The target was the bacterial flagellar protein FliJ.

Target sequence: MNSETFRSRVSALIKKSRKALRLYSSMGRLQSHEHSELSEMQIREWQEVNSELSEQLSSALESRYTRRLASNVFLLRDRFYSRWRETEAEAHLKQRELISASEKGEFIKATLLGRELVVLKARKQACQAAHNELQELIERSKLTPPQVQHQEDSGKQQKDKGKPVKSAVVIPLRRKDGSS

Starting minibinder sequence: SERIQRLLGRLEDLLSEMAKELEENGEDEIAKDVYDVQAKVYAVYSKGSATKEEIEEAIRSILKVIAKVLRKDMSDEEFEIIFFILTVILKLLA

All structures and binding outcomes described here were predicted by computation rather than measured.

With Asp76Ala installed in helix 4, the binder was predicted to be superior to the starting design. The aspartate had formed a salt bridge with target Lys121, whereas alanine made no lasting contact. The contacts did not explain the gain, although exposed salt bridges often barely repay the cost of shedding water. This variant became the parent, the design on which further changes were made.

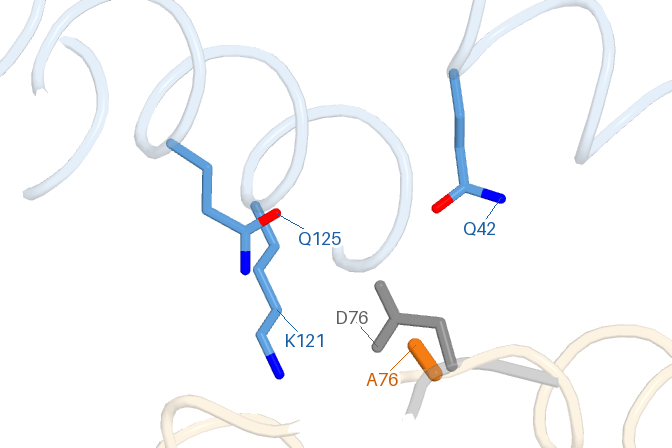
Asp76Ala near target Gln42, Lys121 and Gln125, with the old side chain gray, the new one orange and target residues blue. Throughout, dashed lines are the polar contacts of just the one model drawn; the discussion ignores those that don't recur across predictions.

For the Arg71Lys variant, predicted affinity held steady. In helix 3, arginine had rested against target Gln95, and lysine kept that contact while adding a hydrogen bond to it. The two long, positive side chains appeared interchangeable, and the parent was retained.

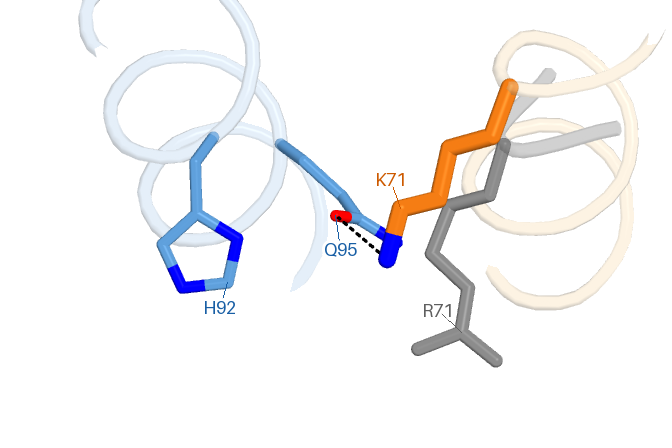
Arg71Lys with target His92 and Gln95.

Asp73Asn likely disfavored complex formation. This loop aspartate had paired with target Lys124, but the neutral asparagine only grazed target Gln95. The salt bridge between binder Lys64 and target Glu103 also disappeared. The negative charge may have helped to position the loop, and the change was discarded.

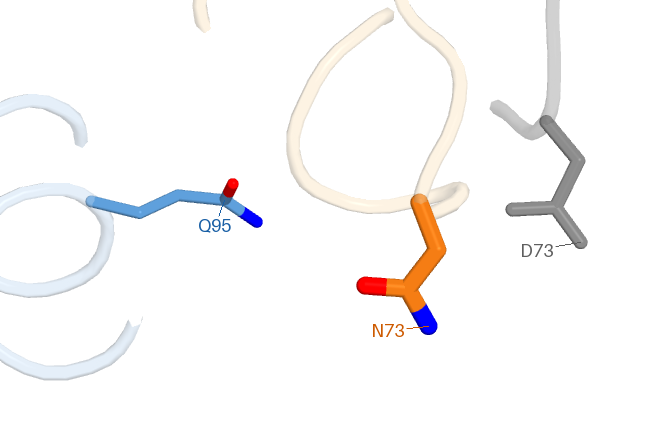
Asp73Asn near target Gln95, with the old binder overlaid on the new pose.

With Met74Asp and Phe83Tyr installed, the binder was predicted to be far inferior. In the parent, the loop backbone at Met74 hydrogen-bonded to target Lys121, and Phe83 of helix 4 lay against target Thr111, Gly114 and Arg115. The variant could not be placed reliably on the target and was dropped. Either the new charge or a poorly accommodated hydroxyl could have been responsible.

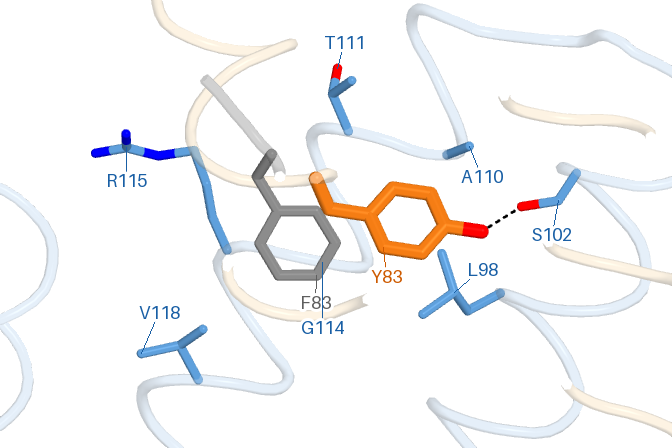
Phe83Tyr amid target Leu98, Ser102, Ala110, Thr111, Gly114, Arg115 and Val118.

For the variant combining Ala67Val and Phe83Met, predicted affinity declined sharply. Ala67 of helix 3 had sat against target Ile99, with its backbone hydrogen-bonded to target Gln95. No dependable pose emerged, and the parent stood. Branched valine may have crowded that close approach, or flexible methionine may have covered target Gly114 less well than a flat ring.

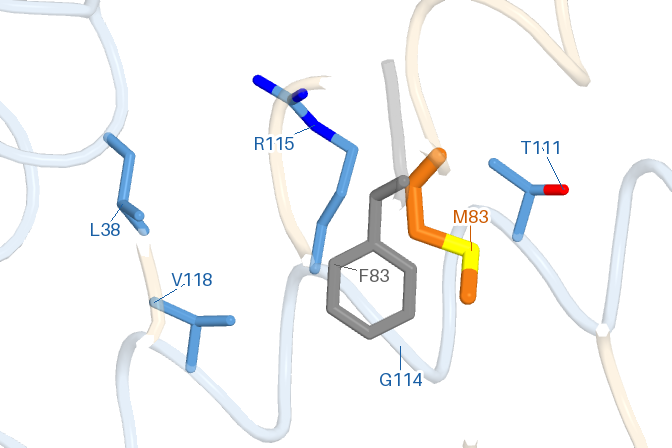
Phe83Met with target Leu38, Thr111, Gly114, Arg115 and Val118.

Arg60Met together with Phe83Gln likely disfavored complex formation strongly. Arg60 of helix 3 had contacted target Ser102 and Phe107 and hydrogen-bonded to the Ser102 backbone, a bond that a methionine side chain cannot donate. The binding mode again became uncertain, and the pair was rejected. Recurring losses suggested that binder Phe83 mattered, but it had never been changed alone.

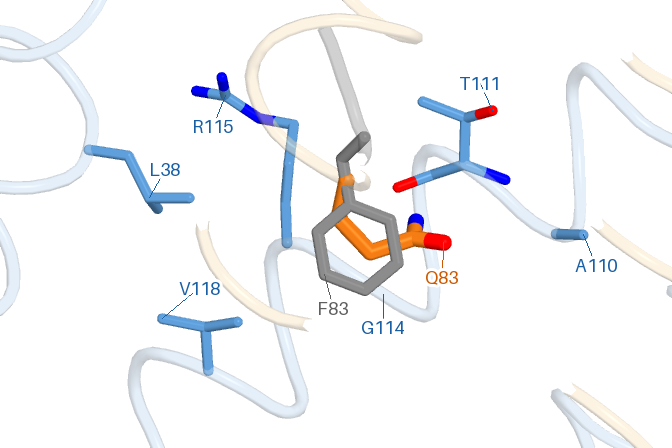
Phe83Gln beside target Leu38, Ala110, Thr111, Gly114, Arg115 and Val118.

Lys64Leu gave what was expected to be a superior binder. This helix 3 position exchanged its salt bridge with target Glu103 for contact with target Ile99 and Ser102, while binder Glu80 gained hydrogen bonds to the backbone of target Leu38 and Ser39. Burying nonpolar surface against the isoleucine was plausibly worth more than the ion pair. The leucine was carried forward.

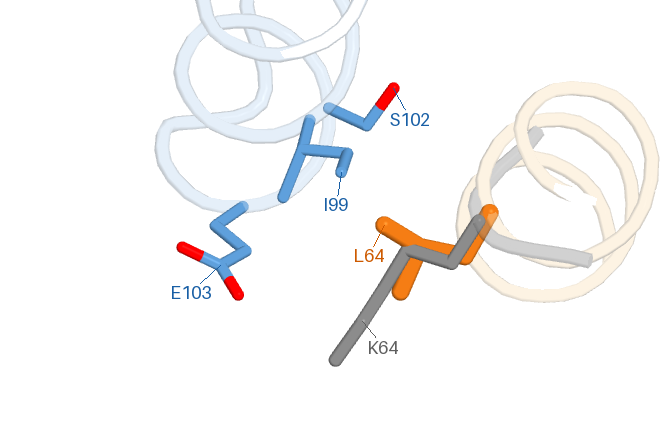
Lys64Leu with target Ile99, Ser102 and Glu103.

For the Phe84Asn variant, modelled affinity improved. The helix 4 phenylalanine had made no persistent target contact, whereas asparagine hydrogen-bonded to target Arg115. Binder Glu80 also gained a salt bridge with that arginine, though it lost its bond to the target Ser39 backbone. A small polar group apparently suited this charged neighbor better than an idle ring, and the variant became the parent.

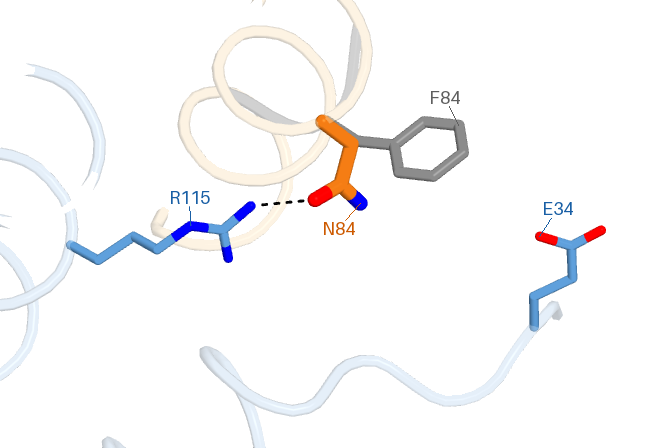
Phe84Asn near target Glu34 and Arg115.

Arg60Glu likely disfavored complex formation to a large degree. Glutamate still touched target Phe107 but could not donate the hydrogen bond to the target Ser102 backbone. The pose shifted: binder Leu64 left target Ile99 and Ser102, binder Ala67 lost its bond to target Gln95, and binder Leu70 moved against target Gln95, Leu98 and Ile99. The arginine, which seemed to hold helix 3 in register, was kept.

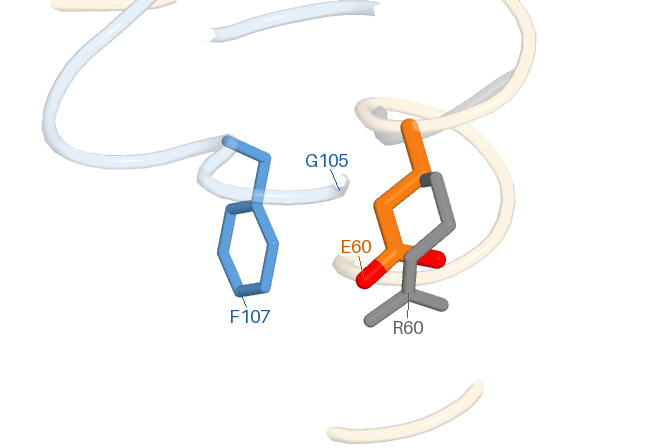
Arg60Glu near target Gly105 and Phe107, with the old binder overlaid on the new pose.

With Glu77Lys installed, the binder was predicted to be superior. The helix 4 glutamate had formed a salt bridge with target Arg174, and the lysine found no regular partner in this round. Direct contacts therefore did not account for the improvement, but the change was adopted.

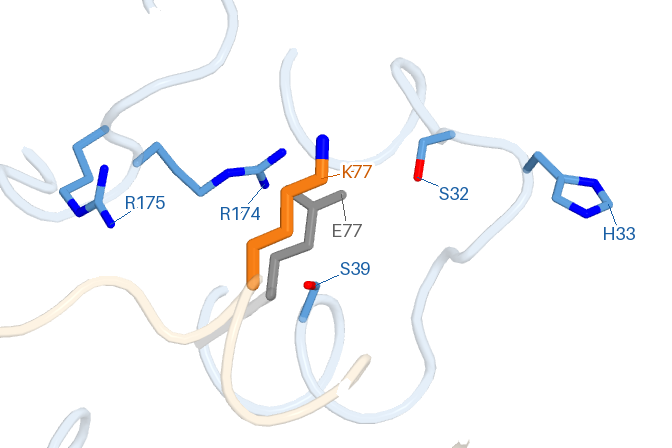
Glu77Lys with target Ser32, His33, Ser39, Arg174 and Arg175.

For the Glu78Gln variant, computed affinity was essentially unchanged. Neither side chain engaged the target consistently from this helix 4 position. Elsewhere, binder Glu80 approached the like-charged target Glu37, and binder Ala67 lost contact with target Leu98, without evident cost. The parent was retained.

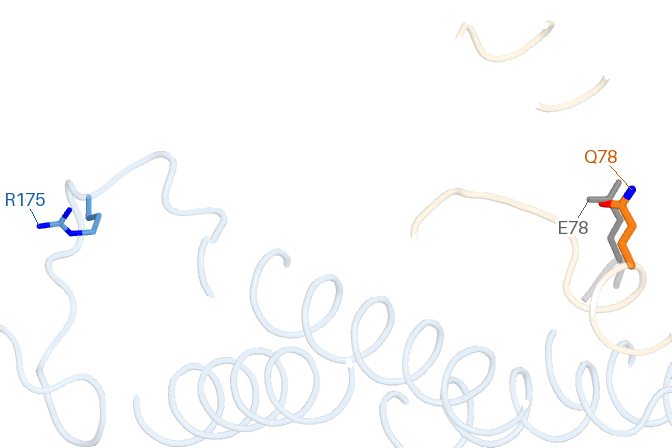
Glu78Gln near target Arg175.

Glu21Gln with Ser75Glu likely left complex formation unaffected. Position 21 in helix 1 lost its contact with target Lys176, while loop position 75 went from brushing target Leu173 to forming a salt bridge with target Arg175. The effects may have cancelled, or these contacts near the target's C-terminus may have counted for little. Neither change was kept.

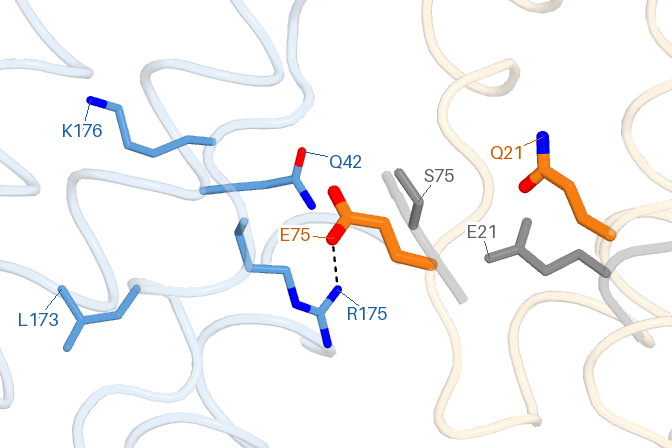
Ser75Glu and Glu21Gln with target Gln42, Leu173, Arg175 and Lys176.

Leu63Asn produced what was predicted to be a much inferior binder. The helix 3 leucine had nestled against target Phe107 and Ala110, but asparagine reached only Phe107. Binder Arg60 and Ala67 lost their hydrogen bonds to target Ser102 and Gln95, and Ala67 also left target Leu98. A polar amide on this hydrophobic patch probably loosened the whole helix, and the leucine stayed.

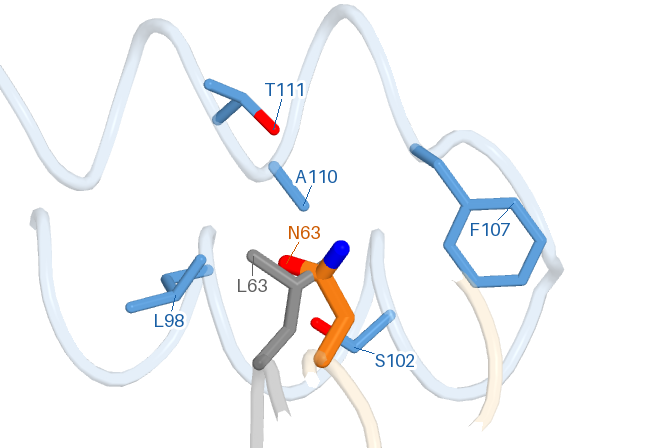
Leu63Asn among target Leu98, Ser102, Phe107, Ala110 and Thr111.

For the variant carrying Arg71Lys and Lys72Tyr, predicted affinity improved. Lys71 only skimmed target Gln95 and Lys121, where arginine had leaned on Gln95, and loop position 72 kept its backbone hydrogen bond to Lys121. Binder Leu70 gained a backbone bond to that same lysine, while binder Asp73 met target Arg174 and binder Ala76 met target Leu38; the contact of binder Ala67 with target Leu98 was lost. Arg71Lys had been neutral in an earlier parent, which pointed toward the tyrosine reseating the loop, although Lys72Tyr was not tested alone. Both changes were carried forward.

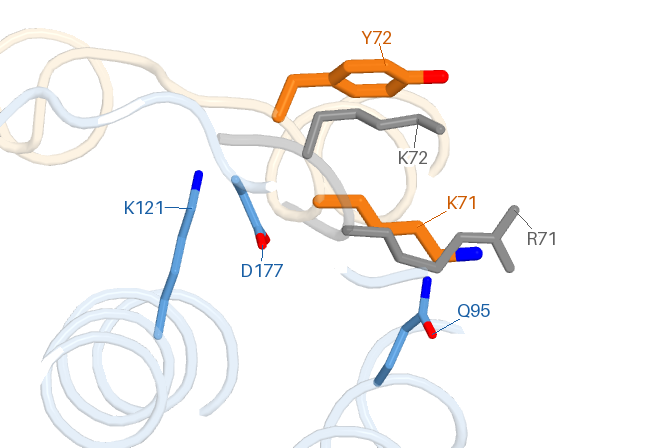
Arg71Lys and Lys72Tyr with target Gln95, Lys121 and Asp177.

Leu90Met likely made no difference to complex formation. From helix 4, both residues lay against target Phe107 and Ile108, suggesting that this patch accepted either nonpolar side chain. The parent kept its leucine.

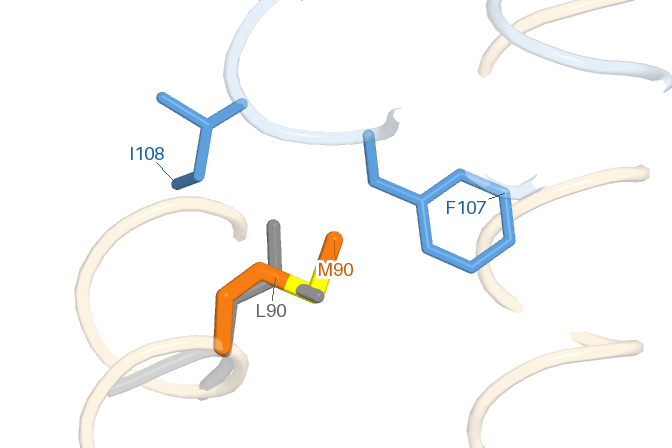
Leu90Met against target Phe107 and Ile108.

With Arg60Ala and Leu64Glu installed, the binder was expected to be far inferior. Ala60 retained contact with target Phe107 but lost the hydrogen bond to target Ser102. Glu64 gave up target Ile99 and Ser102 and put a negative charge beside target Glu103. Binder Asp73, Ala76 and Glu80 also lost contact with target Arg174, Leu38 and Glu37, respectively. Both the missing bond and the repulsion were plausible causes, and the pair was discarded.

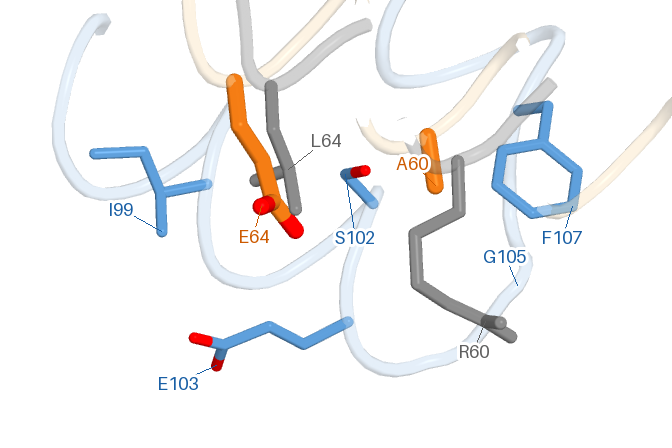
Arg60Ala and Leu64Glu with target Ile99, Ser102, Glu103, Gly105 and Phe107.

For the Leu86Ile variant, predicted affinity stayed level. Both isomers touched target Thr111 from helix 4, and a new contact between binder Thr87 and target Ile108 brought no evident benefit. The site seemed tolerant of either branching pattern, and the parent was retained.

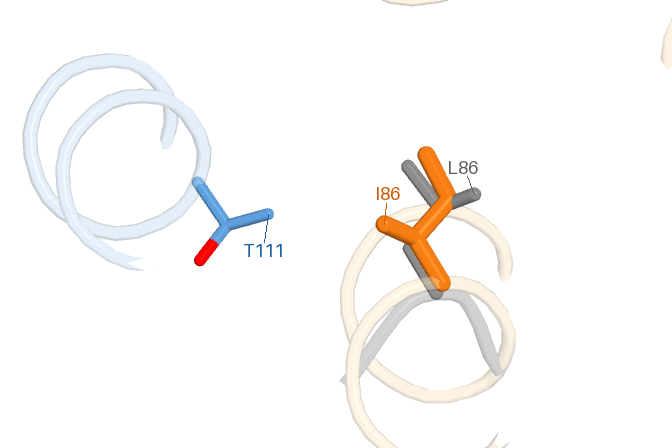
Leu86Ile beside target Thr111.

The best design overall thus carried Lys64Leu, Arg71Lys, Lys72Tyr, Asp76Ala, Glu77Lys and Phe84Asn. It was predicted to bind far better than the starting design, with a confidently modelled interface in which binder Lys77 now formed a salt bridge with target Glu34.

Final sequence: SERIQRLLGRLEDLLSEMAKELEENGEDEIAKDVYDVQAKVYAVYSKGSATKEEIEEAIRSILLVIAKVLKYDMSAKEFEIIFNILTVILKLLA

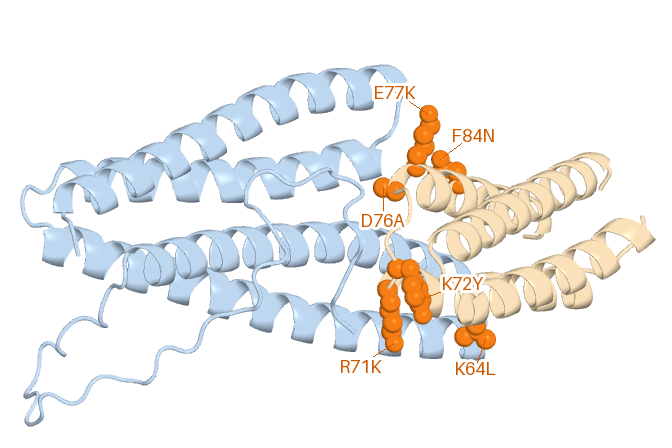
The final complex, with the target pale blue, the binder pale orange and side chains that differ from the start as orange spheres.

Taken together, the predictions favored a binder that laid helices 3 and 4 over the largely nonpolar target surface formed by Ile99, Phe107, Ile108, Ala110, Thr111 and Gly114. On the binder, this meant leucine at positions 63 and 64, leucine or methionine at 90, and leucine or isoleucine at 86. Phenylalanine at 83 and a small alanine at 67 were the safest choices, although they were only ever replaced alongside other changes. The favored polar contacts were from binder Arg60 to the target Ser102 backbone, from binder Asn84 to target Arg115, and from the binder backbone at Leu70 and Tyr72 to target Lys121. Aspartate was preferred at binder position 73, but alanine and lysine surpassed the acids at 76 and 77, so a salt bridge alone was a poor guide. The predictions argued against replacing binder Arg60 or putting a polar residue at 63 and, less conclusively, against disturbing binder Phe83 or placing an acid at 64 beside target Glu103.